A Nanobody Against BadR, Change by Change

The target is BadR, a bacterial transcriptional activator, and the binder is a 113-residue nanobody.

Target sequence: MAQSAALLAQSETEGPDALSRDDPKLGLRAWLRLFGCSTLIENEIRKRLREEFDFTLPRFDLLAQLDKAEDGLVLGEASRRLMVSAGNITAITEGLLKTGYIVRDPDPNDKRVQRIRMTHAGRAAFKVMASAHADWINELFSALSAEEITALDRTLTKLKHGLQARLEK

Starting nanobody: DVQLQASGGGSVQAGGSLRLSCVASQNIDLDYVVGWYRQVPGSQRERVALILVINISYAGSVEGRFTISRDNAKNSIYLQMNNLKPEDSAVYYCRARDSKSYWGQGTQVTVSS

The predicted pose of the binder on its target:
């Protein structure tokens, strides 16, 4: 991640003619733009979470995963879904435990395994932050039409599916 | 829409105390995020204190001196301001938020040295 801005700058110095016809670097250029946009959006979301809620993006992302998992998650699964290390998920979890937004209990089927889930207070806090987050995303995507956003979503869904199939082996 | 009425501002000497109150036109329960903000003319509105459901946070410049609280039975939000300093002089706004953000009209706090 350290050279995201440099990679974006390199992509921007390539002229429009390099993009227009039979470009053998089409996939690379698309990747660099995707990565650049993702980084810009993530930085702005992180900033606004701090400013509006005194909250962090990793904690928000963990709450988002727990919202999708009504029965909670085993810590290993949370680590995989967030794509973070075991040490990093532990730190995020400890921070959230102190807020009262999540609880951690032994898994009912294997008491050696810890499971985390959102509390009622955590769901209420996440609901407010998720609503704001949705508004920020709509604002950040304002340069695109609804049709363009729909096409982008469809295309990225195809890419995600193909990546999952290719990389899981 | 929620209407918020802020009060309790005034003039006080440095080291003094004030208590701001904000009354909402309808119930503001745990599903509302509530806070106090302040603004000096020409500057952006800055967050002073926030209750995010059950968790409270403060701007570093006021921590230890200010206390935010809420009384859901009275639909009220409070800011107790102790050991006031001249740099605390500003218009103070209460805010309540669910999916939309609602602001009070503001109350002036002036701290003289």
């Amino acid at each position: 991640m350290a050279q995201s801005a440099a990679l974006l700058a390199q992509s921007e110095t390539e002229g429009p003619d390099a993009l227009s016809r039979d470009d053998p670097k089409l996939g690379l250029r698309a990747w660099l733009r995707l990565f650049g946009c993702s980084t810009l959006i993530e930085n702005e979301i992180r900033k606004r979470l701090r400013e509006e809620f005194d909250f962090t993006l990793p904690r928000f992302d963990l709450l988002a995963q727990l919202d999708k998992a009504e029965d909670g998650l085993v810590l290993g699964e949370a680590s995989r879904r967030l794509m973070v290390s075991a040490g990093n998920i532990t730190a995020i979890t400890e921070g959230l435990l102190k807020t009262g937004y999540i609880v951690r209990d032994p898994d009912p089927n294997d008491k050696r395994v810890q499971r985390i889930r959102m509390t009622h207070a955590g769901r209420a806090a996440f609901k407010v932050m998720a609503s704001a987050h949705a508004d920020w995303i709509n604002e950040l995507f304002s340069a695109l039409s609804a049709e363009e956003i729909t096409a982008l979503d469809r295309t990225l869904t195809k890419l995600k599916h193909g990546l999952q199939a290719r990389l899981e082996k | 829409d929620v209407q918020l009425q802020a009060s309790g501002g005034g003039s006080v000497q440095a080291g003094g105390s004030l208590r701001l109150s904000c009354v909402a036109s309808q119930n503001i329960d745990l599903d509302y995020v509530v806070g106090w903000y302040r603004q000096v003319p020409g500057s952006q509105r800055e967050r002073v204190a926030l209750i995010l459901v059950i968790n409270i946070s403060y701007a570093g410049s006021v921590e230890g001196r200010f206390t935010i609280s809420r009384d859901n039975a009275k639909n009220s939000i409070y800011l107790q301001m102790n050991n006031l300093k001249p740099e605390d002089s500003a218009v103070y706004y209460c805010r309540a938020r669910d999916s939309k953000s609602y602001w009070g009209q503001g109350t002036q706090v002036t701290v003289s040295s």

The site is mostly helical, spanning target R50 to F55, T99 to Y101, and one face of the stretch from A121 to D135. It mixes nonpolar residues such as F53 and V128 with acids such as E52 and D54. Numbering is sequential along each chain and follows no antibody scheme.

Every structure is computed, and every effect comes from comparing modelled interfaces, with nothing measured. Each mutant is made from the current lead, the best design so far.

Q: Does R95→K, in CDR3, give better predicted affinity than the starting design has?

A: No, about equal. Lysine keeps the salt bridge to target E52, and binder R97 gains one with target D135. Either positive side chain seems to serve.

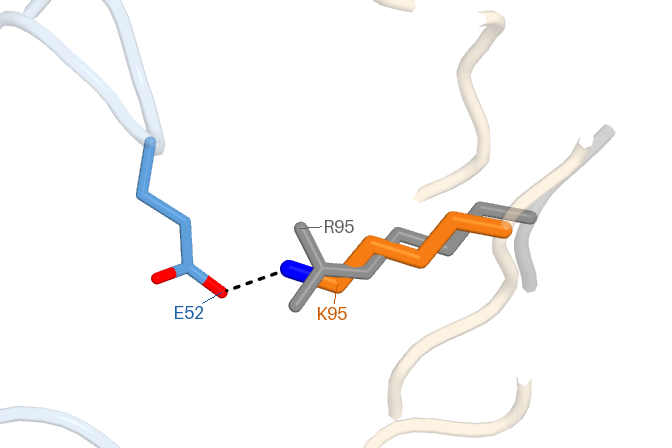
R95→K beside target E52, with the old side chain gray, the new one orange and target residues blue. Here and below, any dashes link polar atoms that lie close in one sampled model; the text counts only contacts that most of the models share.

Q: Does the L52→W mutant, in CDR2, gain or lose predicted affinity?

A: It loses heavily. Leucine nestles among target F53, Y101, A125 and M129, while its backbone hydrogen-bonds to Y101. The mutant cannot be placed reliably, perhaps because tryptophan overfills this hydrophobic pocket.

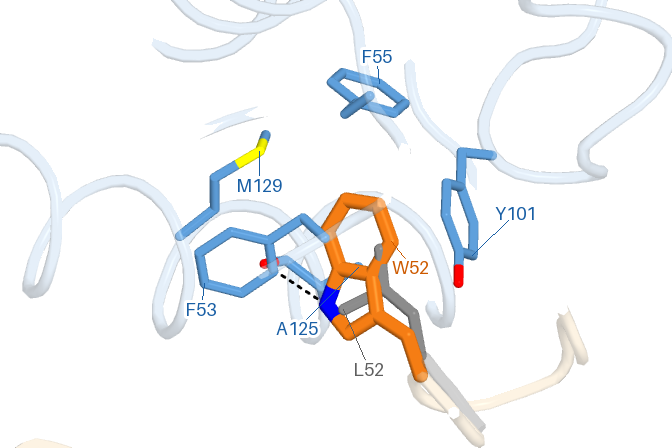
L52→W among target F53, F55, Y101, A125 and M129.

Q: Where does L50→K with N55→Y, both in CDR2, stand in predicted binding?

A: Far behind the current lead, with no dependable binding mode. Leucine rests on target F53, and asparagine hydrogen-bonds to target Y101 and the T99 backbone. A charge beside the ring or bulk in place of the amide could be responsible.

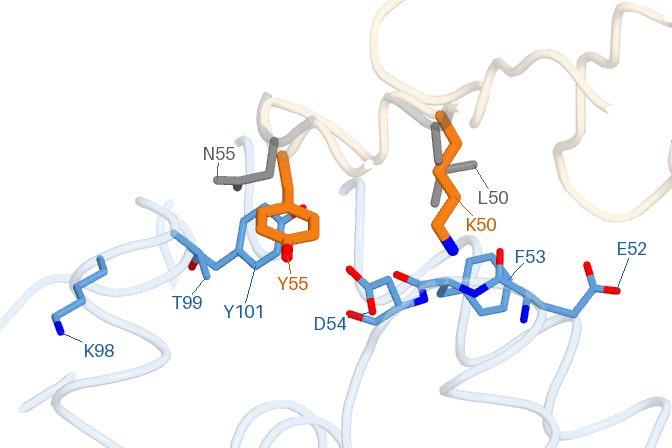
L50→K and N55→Y laid onto the earlier pose, near target F53, T99 and Y101.

Q: Is L50→Y with S57→T, also in CDR2, a gain or a loss for predicted binding?

A: Seemingly a large loss. L50 touches target F53 and S57 touches target D54, but the mutant finds no convincing position. Both replacements are larger, so crowding is plausible, though neither is tested alone.

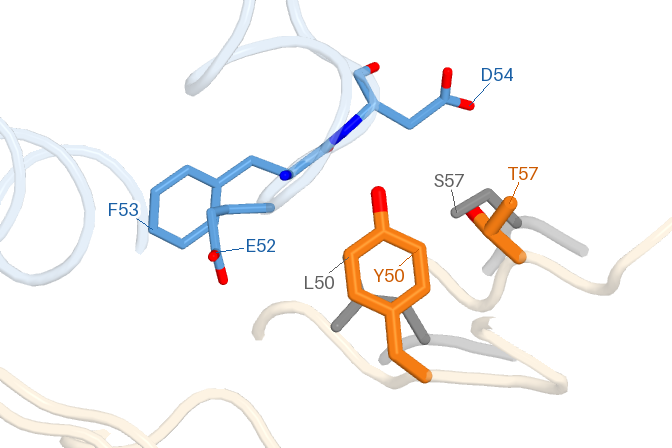
L50→Y and S57→T near target E52, F53 and D54.

Q: Does D98→I, in CDR3, improve predicted affinity?

A: No, it stays about equal. Both side chains only graze target V128. New contacts elsewhere, including binder Y32 against V128, bring no net benefit.

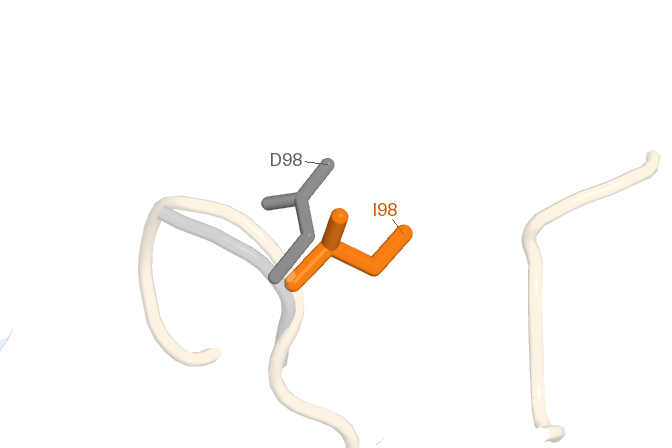
D98→I, with no target residue close enough to draw.

Q: Does D98→S gain or lose predicted affinity?

A: It gains, and becomes the current lead. Serine also just grazes target V128, while binder D31 picks up a hydrogen bond to target H120. Isolecine removes the same charge without benefit, so a small polar residue may simply suit the loop.

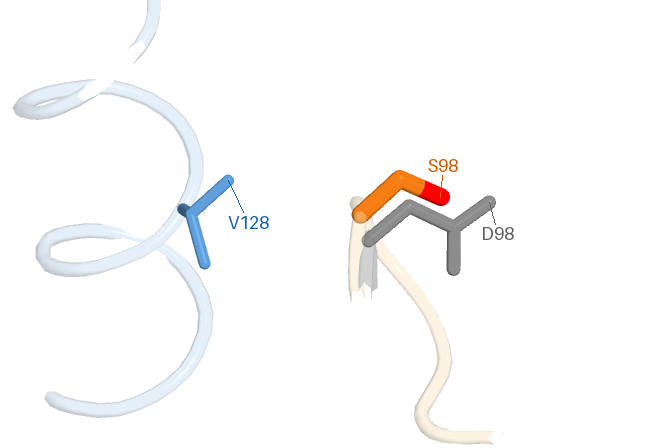
D98→S near target V128.

Q: Where does V33→A, in CDR1, stand in predicted binding?

A: Ahead, and it is carried forward. Alanine still touches target V128. Binder Y37 now hydrogen-bonds to and rests against target E52, and binder R47 reaches its backbone, although binder R97 loses its salt bridge there. The nanobody may settle a little differently.

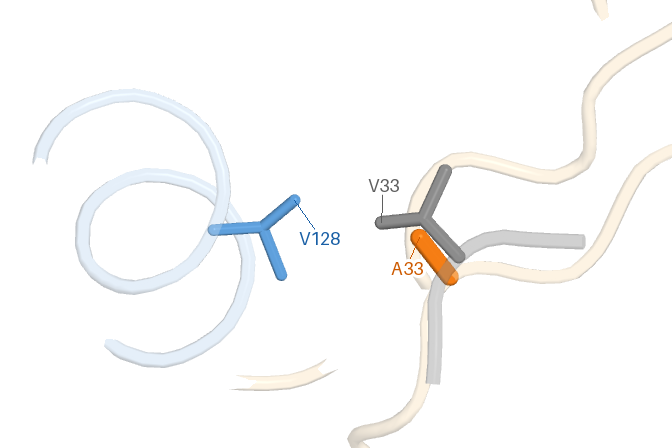
V33→A beside target V128.

Q: Is S99→D, in CDR3, a predicted gain or loss?

A: Seemingly neither. The hydrogen bond to target S131 comes from the binder's backbone, so it survives. Contacts of binder D31 with target H120 and binder A33 with target V128 disappear at little apparent cost.

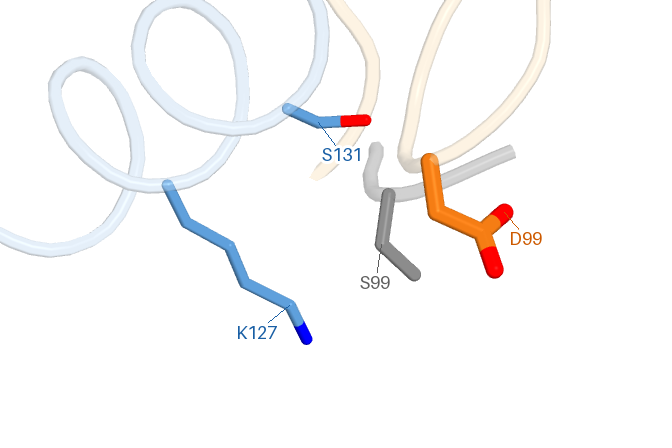
S99→D near target K127 and S131.

Q: Does D31→E with A33→F, both in CDR1, improve predicted affinity?

A: No, it is about equal. Glutamate gives up aspartate's contacts with target H120 and A124, while phenylalanine reaches target F53 as well as V128. Binder Y32 also settles against target A124 and V128. Gains and losses may cancel, and position 33 evidently has room for a ring.

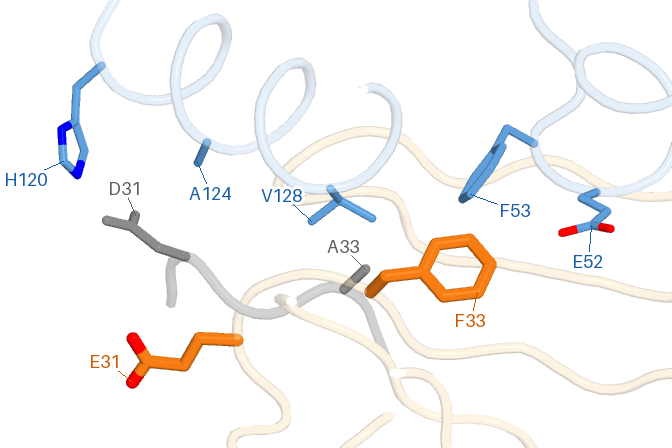
D31→E and A33→F near target F53, H120, A124 and V128.

Q: Does L52→P gain or lose predicted affinity?

A: It loses heavily, and no trustworthy complex emerges. Proline cannot reach as far into the pocket around target F53 and M129. It also constrains the backbone and lacks an amide hydrogen, which may disrupt the hydrogen bond to target Y101.

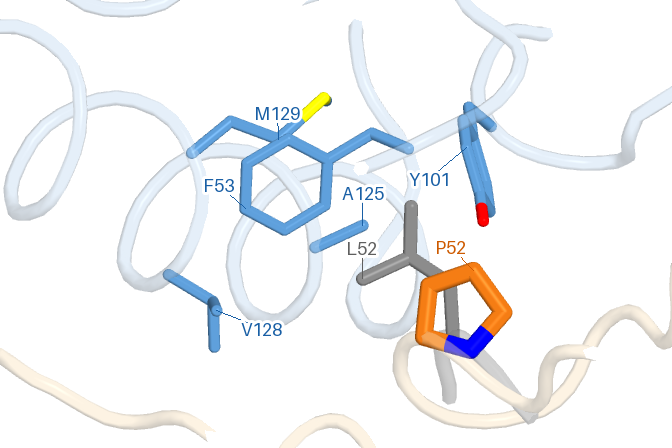
L52→P among target F53, Y101, A125, V128 and M129.

Q: Where does V53→Y, in CDR2, stand in predicted binding?

A: Far behind. Valine lies against target A121, A124 and A125. Tyrosine loses A125 and hydrogen-bonds to target H120, while binder D31 loses its hold on H120 and A124. The alanine patch seems to prefer a compact nonpolar partner.

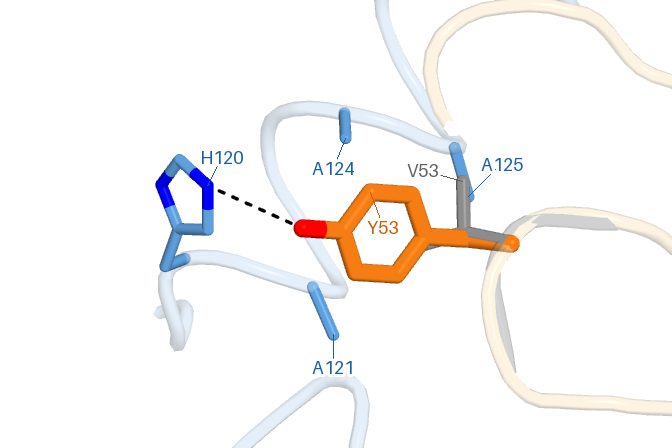
V53→Y against target H120, A121, A124 and A125.

Q: Is N55→L a predicted gain or loss?

A: Seemingly a loss. Leucine still touches target T99 and Y101, but cannot make asparagine's hydrogen bonds to them, and binder D31 again loses contact. The amide probably matters, since similar size is not enough.

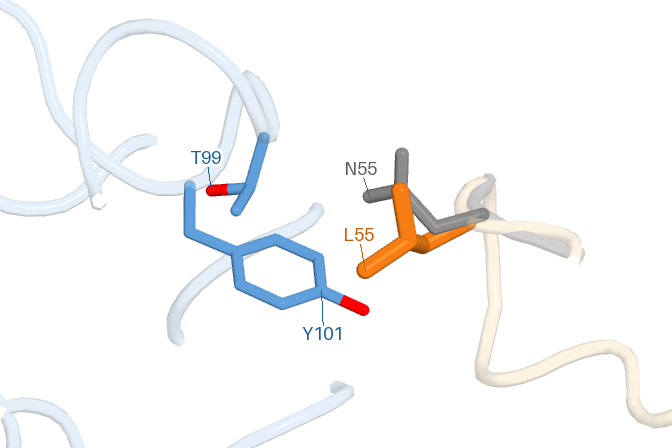
N55→L beside target T99 and Y101.

Q: Does I28→V in CDR1 with I56→P in CDR2 improve predicted affinity?

A: Yes, and both changes are carried forward. Neither position steadily touches the target, before or after. Binder Y32 now lies against target A124 and V128, and binder A33 against target F53, while binder D31 lets go. An effect on loop shape is plausible, but neither change can take the credit alone.

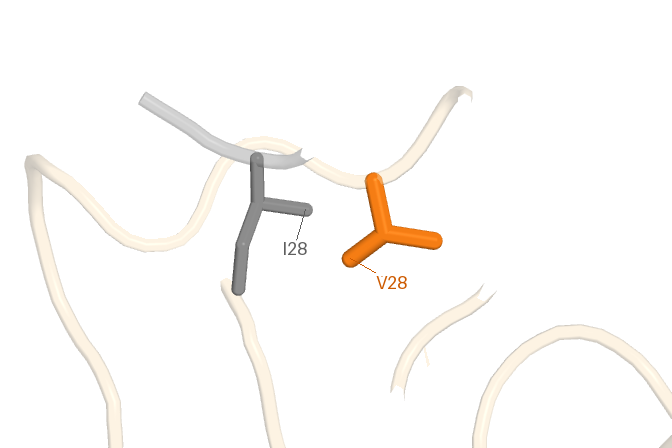
I28→V with the old binder laid onto the new pose and no target residue close enough to draw.

Q: Does Y32→D, in CDR1, gain or lose predicted affinity?

A: It loses. Tyrosine covers target A124 and V128, whereas aspartate reaches only V128, and binder A33 slips off target F53. A short charged side chain is probably poor cover for this nonpolar surface.

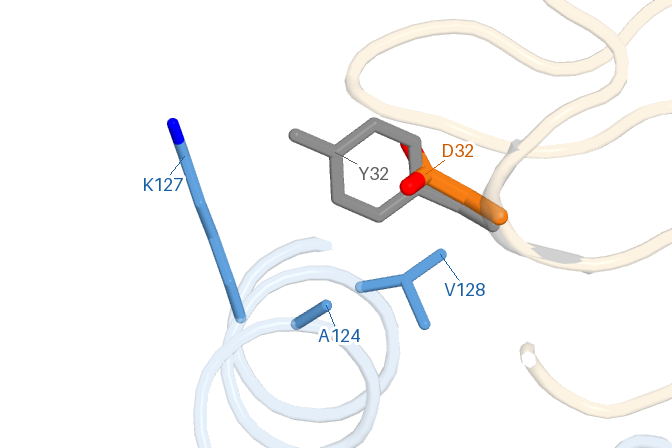
Y32→D near target A124, K127 and V128.

Q: Where does V53→N stand in predicted binding?

A: Behind. Asparagine keeps target A121 but loses A124 and A125, and binder S57 loses its hydrogen bond to target D54. Together with the tyrosine mutant, this suggests the position needs to be both compact and nonpolar.

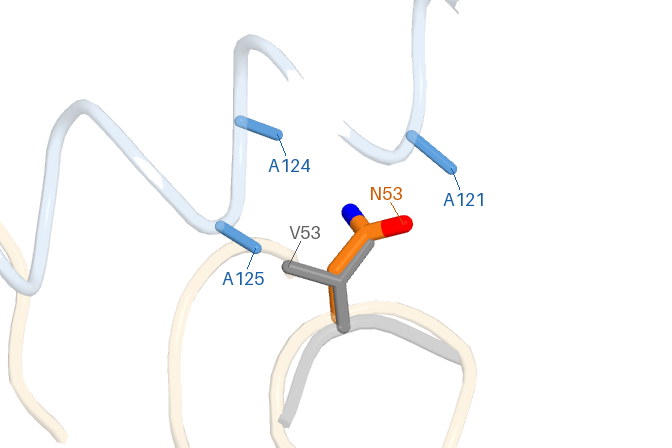
V53→N against target A121, A124 and A125.

Q: Is L52→S with R97→M, in CDR2 and CDR3, a predicted gain or loss?

A: Seemingly a large loss, with no reliable placement. Serine is too small to fill leucine's pocket. Methionine cannot reproduce arginine's salt bridge to target D135 and is a poor hydrogen-bond partner for target S131. Either change could contribute.

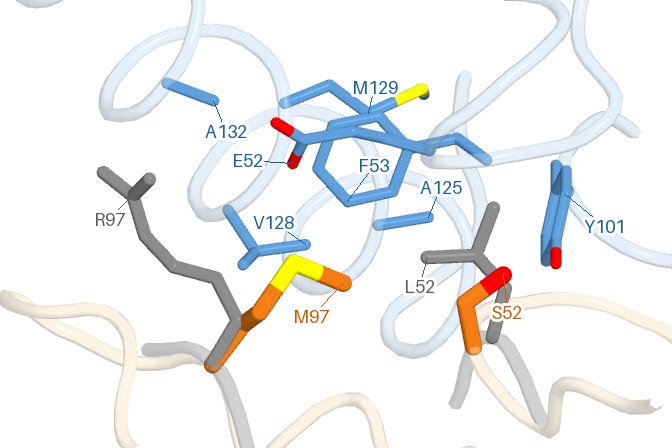
L52→S and R97→M laid onto the earlier pose, near target F53, Y101, V128, M129 and A132.

Q: Does S99→L improve predicted affinity?

A: No, it is about equal. Both residues merely brush target S131, and binder R97 regains a salt bridge to target E52 without clear benefit. This peripheral position seems indifferent to its side chain.

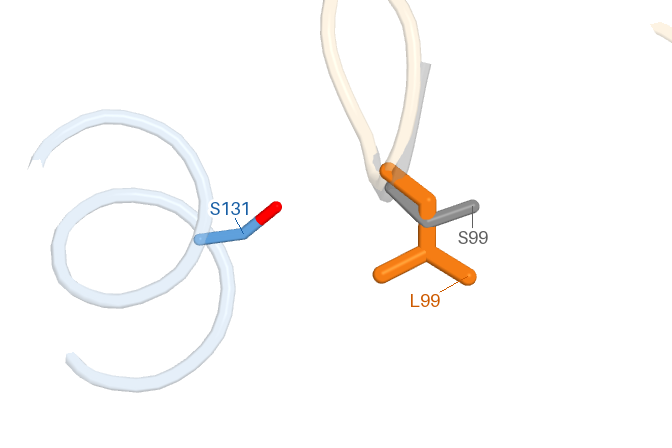
S99→L near target S131.

Q: Does S57→N with R97→T gain or lose predicted affinity?

A: It loses. Asparagine trades serine's hydrogen bond to target D54 for one to the target F53 backbone. Threonine keeps target V128 but drops arginine's contacts with S131, A132 and D135, and binder Y32 also disengages. The missing arginine is a likely cause, though its effect is not isolated.

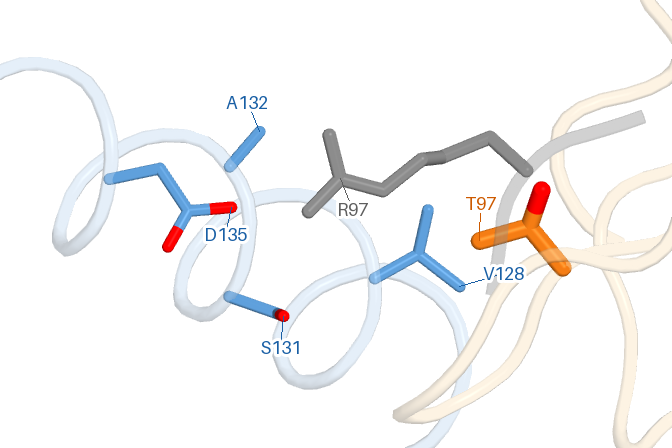
R97→T near target V128, S131, A132 and D135.

The best design overall carries I28→V, V33→A, I56→P and D98→S. It is predicted to bind far better than the start, with a confidently modelled interface.

Final nanobody: DVQLQASGGGSVQAGGSLRLSCVASQNVDLDYAVGWYRQVPGSQRERVALILVINPSYAGSVEGRFTISRDNAKNSIYLQMNNLKPEDSAVYYCRARSSKSYWGQGTQVTVSS

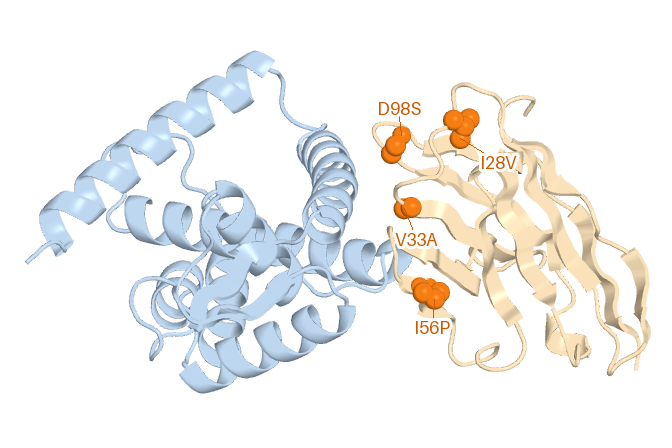
The final complex, with the target pale blue, the binder pale orange and side chains that differ from the start as orange spheres.

The predictions favor a binder anchored by CDR2. They call for leucine at 52 in the pocket formed by target F53, Y101, A125 and M129, compact nonpolar valine at 53 against the target's alanines, and asparagine at 55 to hydrogen-bond with target T99 and Y101. Binder L50 and S57, changed only in pairs, are safest kept, while the contacts of binder R47 and I54 remain untested.

Around that core, they favor tyrosine at 32 over target A124 and V128, a positive side chain at 95 for target E52, and probably arginine at 97 for target S131 and D135. The predicted gains come from the margins: alanine at 33, serine at 98, and valine at 28 paired with proline at 56. Avoid tryptophan or proline at 52, bulk or polarity at 53, losing the amide at 55, and aspartate at 32.